The target is homogentisate 1,2-dioxygenase from Pseudomonadota, possibly a single domain of it.

Target sequence: MRRFVLGLALVLVGAGAQAEPAREAEPARQAQASPPPTGAPAAPVPAACTDFAWPLMREETWFAAPGLARVASGDTLRPEMPGAVLTLKPEAEVAFPVAPSRVPPPGSYGGVLRFPAPIRPGIHQVTLSDEAWIDVSQDGQTTRPPVDHTVNRDCPTLRKSLRYQFGTAPVIIEISGAKRDTIKIAVAPVE

Starting minibinder: QDDDDDDDEEFYAFLASFRKRRRRNGGRNSDAEVQQFIETLISNFGFRPAAARSQLRALILSQ

All structures here are computed, and every effect on binding is inferred from scoring their interfaces rather than measured.

## Round 1

The binder receives D5->K + R48->K. D5 forms a salt bridge with target K179 and a backbone hydrogen bond to R159, while R48 lies against target R102 and V103 and hydrogen-bonds to the backbone of P100, S101 and R102. Predicted binding is weaker, and the variant has no reliable placement. Lysine at position 5 may repel its basic neighbors, and at 48 it lacks arginine's branched hydrogen-bonding group.

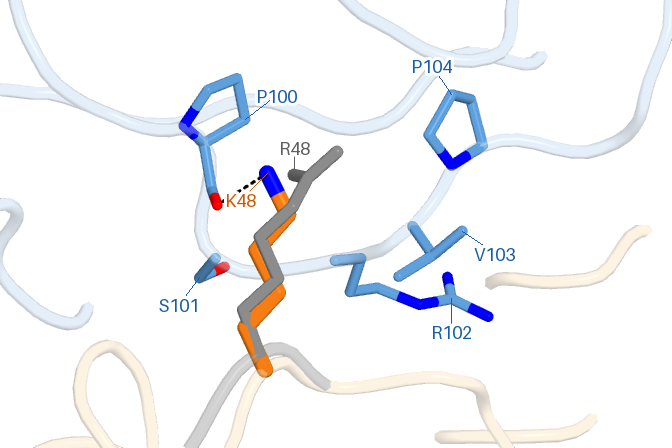
Binder R48->K near target P100 to P104, with the old side chain gray, the new one orange and target residues blue. Dashes in these pictures mark polar contacts in a single prediction; only those that persist from model to model count as bonds in the text.

## Round 2

D5->E + Q55->K alters the acid beside target K179 and a glutamine that hydrogen-bonds to target T143 and rests on R144 and P145. The variant is inferior by the score. The binder shifts: K55 keeps T143 and gains a salt bridge with target D135, but E5 only grazes target R159, and binder Y12 leaves target V151. The new ion pair apparently fails to offset the losses.

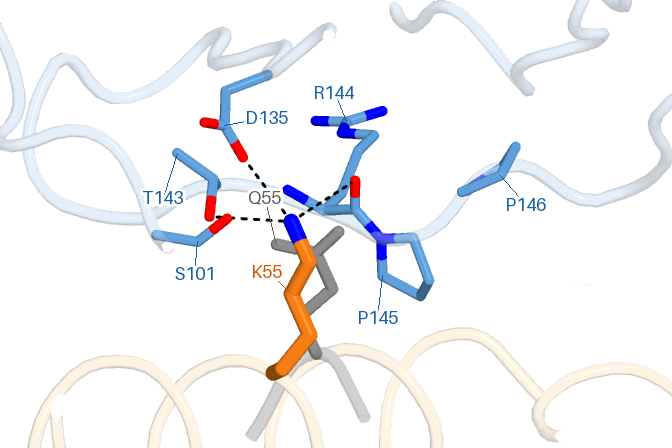
Binder Q55->K among target D135, T143, R144 and P145.

## Round 3

In D4->S + D5->E, both loop aspartates start near target K179, D4 brushing it and D5 pairing with it. Predicted binding is much stronger, and both mutations are carried forward.

S4 has no steady contact, while E5 packs against target E131 and forms salt bridges with R159 and K179. The pose shifts, and binder Y12 gains packing on target P146 and L162 and a hydrogen bond to K160. Glutamate's longer reach may help, but it also appeared in the weaker round 2 variant, so neither mutation can be credited alone.

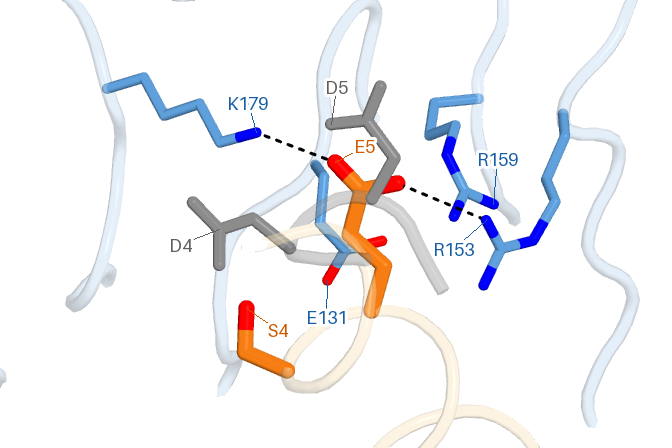
Binder D4->S + D5->E near target E131, R153, R159 and K179.

## Round 4

D6->W + R48->M removes a salt bridge to target R153 and the arginine that now covers target A99 and V103 and bonds to the P100 and S101 backbone. The result is far inferior by the score, with no dependable binding mode. Tryptophan cannot pair with a positive charge as aspartate does, and methionine has no side-chain donor for a backbone carbonyl; either loss could be responsible.

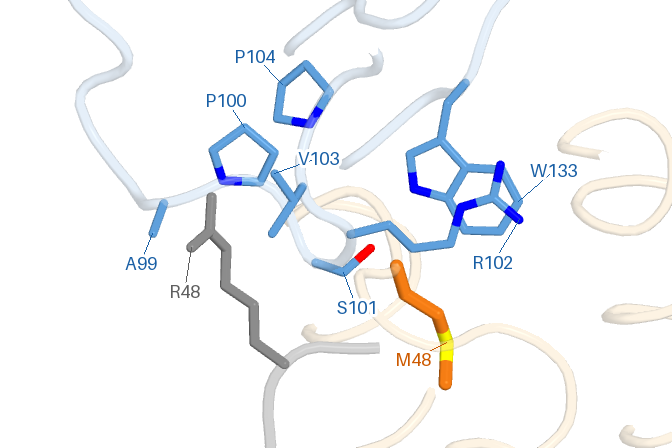
Binder R48->M, laid onto the earlier pose, beside target A99 to P104 and W133.

## Round 5

G46->D + R48->L falls within one binder loop, where G46 skims target S101 to V103 and R48 holds the same segment. Predicted binding is much weaker, and the complex cannot be placed with confidence. Leucine gives up arginine's reach and side-chain hydrogen bonding, while aspartate may restrict a turn that relies on glycine's flexibility.

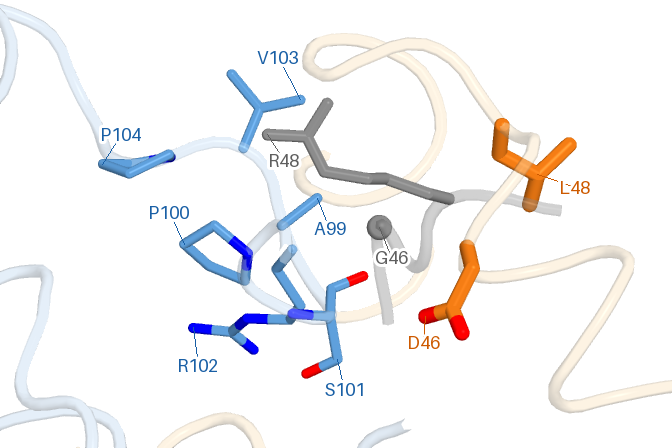
Binder G46->D + R48->L, laid onto the earlier pose, near target A99 to P104.

## Round 6

The mutations are A16->N + F47->T. A16 lies at the edge of target H149, and F47 packs against target S101, R102 and W133. By the score, this variant is inferior. N16 remains marginal, and T47 makes only glancing contact with S101; binder Y12 also loses target V151 and its bond to K160. Threonine is probably too small to fill the ring's place.

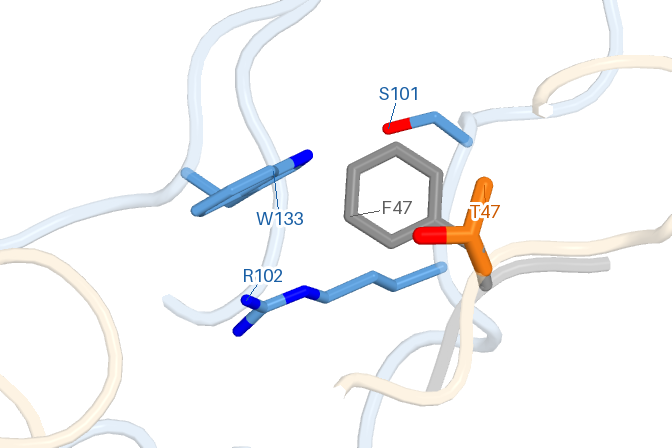
Binder F47->T beside target S101, R102 and W133.

## Round 7

D8->S + Q55->N changes both ends of the interface. D8 pairs with target R102 and touches W133, but sits near the like-charged E131; Q55 hydrogen-bonds to target T143 and packs on R144 and P145. Predicted binding is stronger, and this becomes the best design so far.

S8 hydrogen-bonds to E131 and keeps W133, binder D7 takes over the R102 salt bridge, and N55 retains the glutamine's contacts. Binder R19 gains target V147, although E5 loses target R159. Replacing charge repulsion with a hydrogen bond is a plausible cause, but the two mutations are not tested separately.

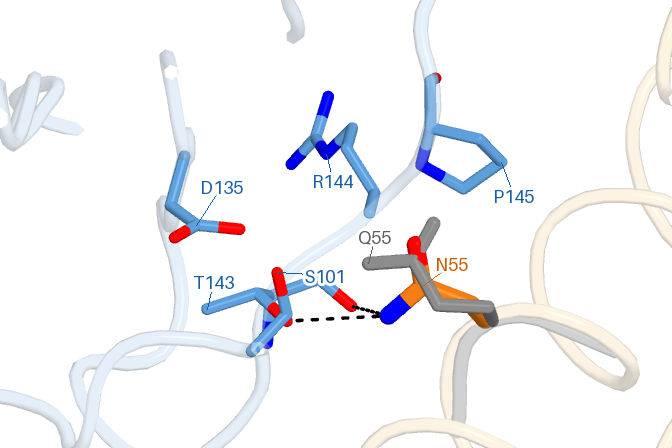
Binder Q55->N near target T143, R144 and P145.

## Round 8

D2->N + E5->L replaces an aspartate with no steady partner and the glutamate that touches target E131 and pairs with K179. The pair gives weaker predicted binding. N2 stays free, whereas L5 moves onto target R102, and binder D7 switches from R102 to target R153. Losing the K179 salt bridge likely loosens this acidic segment.

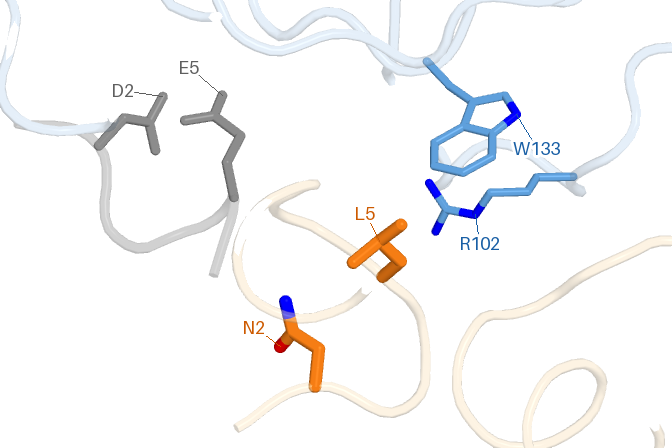
Binder D2->N + E5->L near target R102 and W133, with the old binder laid onto the new pose.

## Round 9

In D2->E + Y12->R, D2 has no lasting contact, while Y12 covers target P146, H149, V151, K160 and L162 and hydrogen-bonds to K160. Predicted binding is far weaker, and no trustworthy pose emerges. Arginine is the likelier cause, since it brings positive charge to a largely nonpolar patch next to a lysine.

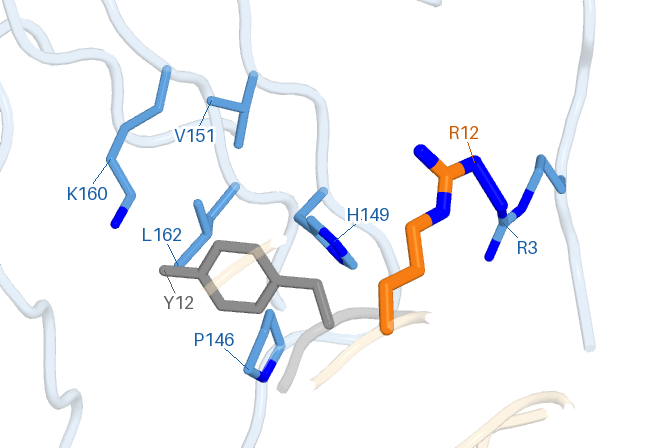
Binder Y12->R near target P146, H149, V151, K160 and L162.

## Round 10

A13->S + G46->D affects two lightly engaged residues, A13 near target H149 and G46 near target S101 to V103. The score places the variant far below the best design so far. S13 has no steady partner and D46 makes a backbone hydrogen bond with V103, but binder S8 loses target W133 and Y12 loses target P146 and V151. As in round 5, replacing glycine may strain the loop, though the local contacts do not explain so large a drop.

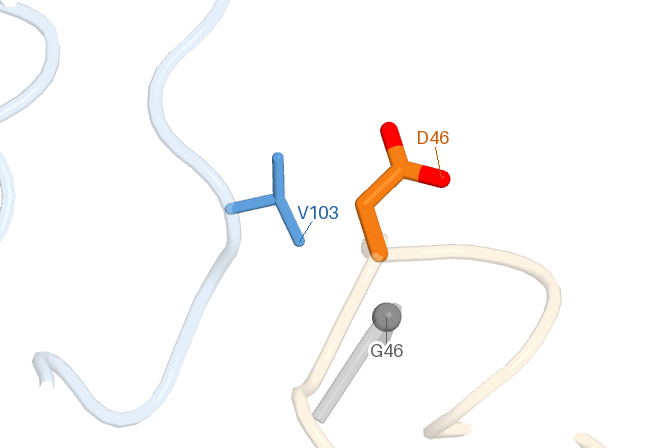
Binder G46->D beside target V103.

## Round 11

F11->Y + Y12->L changes the ring resting on target W133 and the tyrosine spread over the patch around target H149 and L162. Predicted binding is essentially unchanged, and neither mutation is kept. In a shifted pose, Y11 still meets W133, while L12 retains only H149 and L162. Nonpolar packing there may matter more than the tyrosine's hydrogen bond.

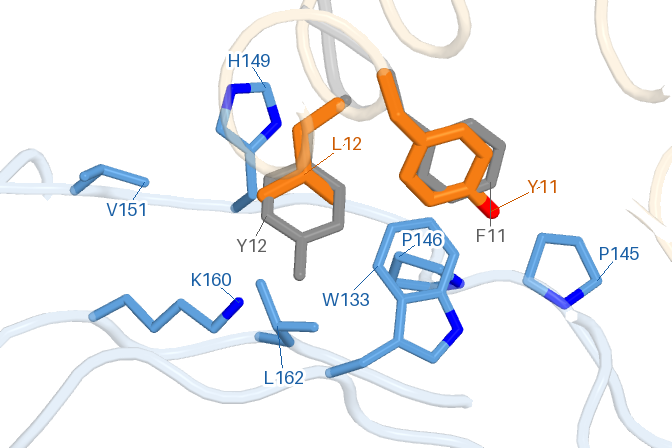
Binder F11->Y + Y12->L near target W133, H149, V151 and L162.

## Round 12

S4->T + F11->Y combines a position without steady contact and the phenylalanine on target W133. The variant is comparable by the score and is not adopted. T4 remains unengaged and Y11 packs on W133, suggesting that the ring does the work and an added hydroxyl is tolerated.

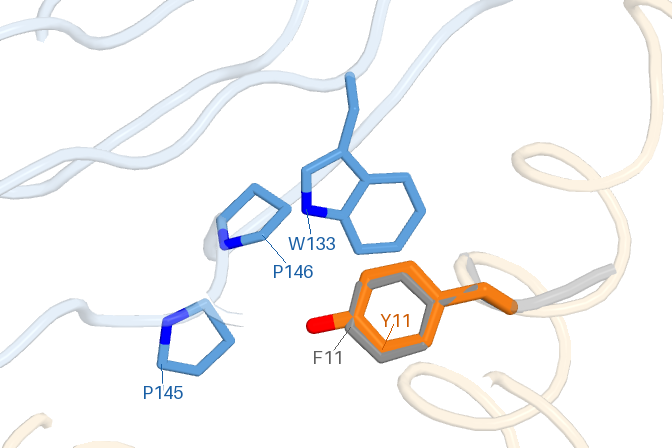
Binder F11->Y beside target W133, P145 and P146.

## Round 13

D7->E + E9->D lengthens the acid paired with target R102 and shortens the one lying on target V151. Predicted binding stays about level, so the round 7 design stands. E7 keeps its salt bridge, and D9 keeps V151 while pairing with target R159 and approaching the acidic E131. That attraction and repulsion may cancel.

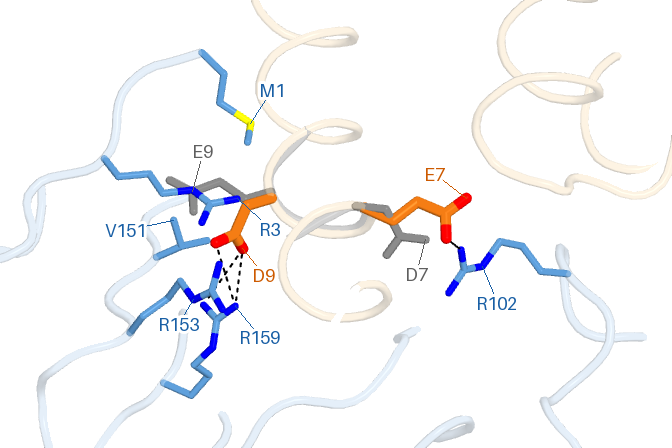
Binder D7->E + E9->D near target R102, V151, R153 and R159.

## Round 14

With E10->L + L59->V, the glutamate has no steady target partner and the leucine only brushes target P145. The score shows no clear difference, and the pair is dropped. L10 is likewise unengaged and V59 is still peripheral, which probably explains the indifference.

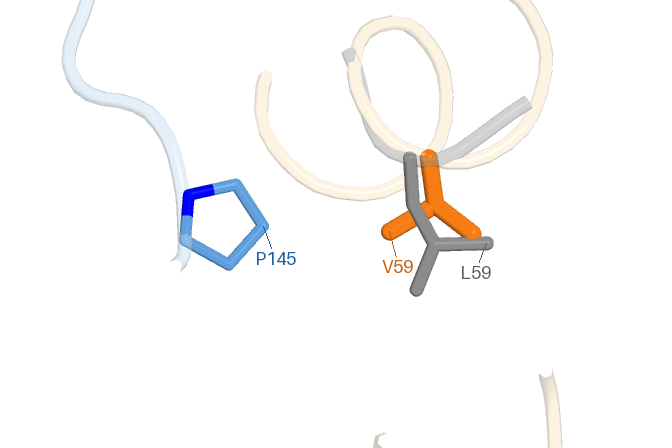
Binder L59->V beside target P145.

## Round 15

Y12->L + F14->Y replaces the tyrosine on the target's H149 and L162 patch, along with a phenylalanine that makes no stable target contact. Predicted binding is similar, and neither mutation is retained. L12 again packs on H149 and L162, and Y14 stays unengaged. Together with round 11, this suggests that position 12 need not be aromatic.

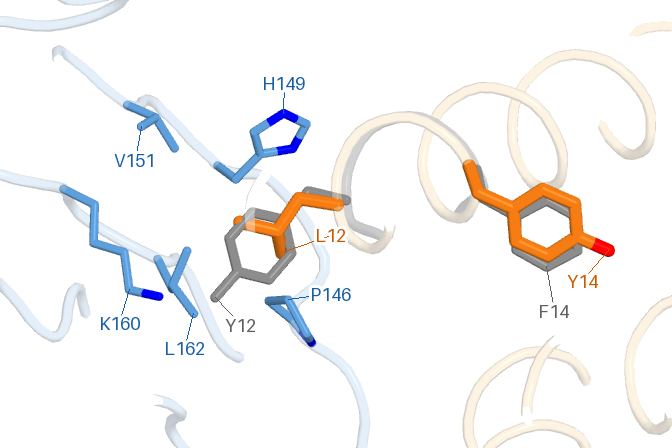
Binder Y12->L + F14->Y near target P146, H149, V151, K160 and L162.

## Round 16

Y12->H + G46->W changes that same tyrosine and the glycine skirting target S101 to V103. Predicted binding is much weaker, with no convincing placement of the binder. Histidine may be too polar for the patch, and tryptophan may crowd or distort the loop; their effects cannot be separated.

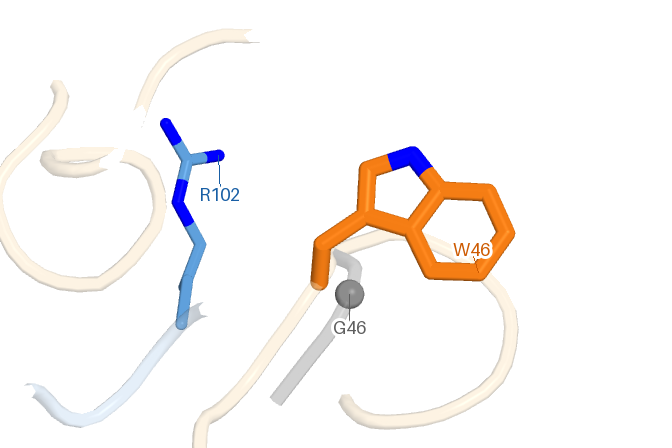
Binder G46->W, laid onto the earlier pose, beside target R102.

## Final design and target preferences

The best design comes from round 7 and carries D4->S + D5->E + D8->S + Q55->N. Its interface is confidently modelled, and its predicted binding is much stronger than that of the start.

Final minibinder: QDDSEDDSEEFYAFLASFRKRRRRNGGRNSDAEVQQFIETLISNFGFRPAAARSNLRALILSQ

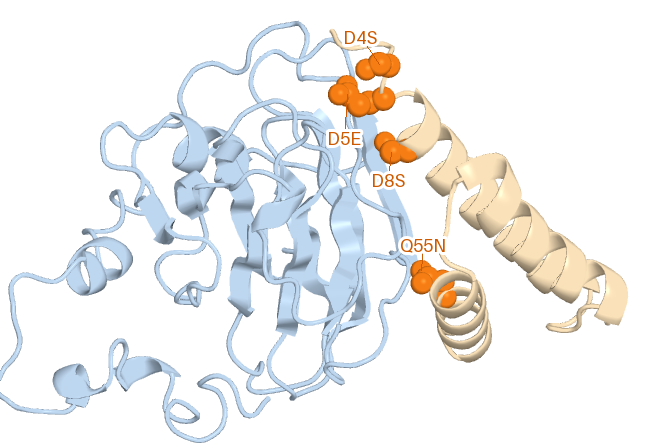
The whole final complex, with the target pale blue, the binder pale orange and side chains that differ from the start as orange spheres.

The predictions favor acids at binder positions 5, 6 and 7, facing target K179, R153 and R102, with a small neutral hydrogen-bonding residue at 8 beside target E131. Position 11 suits phenylalanine or tyrosine against target W133, and position 12 suits tyrosine or leucine against target H149 and L162.

Along target A99 to V103, they favor keeping binder G46, the ring of F47 and the arginine at 48. A neutral amide at 55 suits target T143 to P145. Binder positions 4, 10, 14 and 59 accept the substitutions tried.

Variants with lysine or leucine at 5, tryptophan at 6, arginine or histidine at 12, threonine at 47, lysine at 55, or any tested replacement at 46 or 48 all have weaker predicted binding. These changes are best avoided, although each is seen only alongside a second mutation.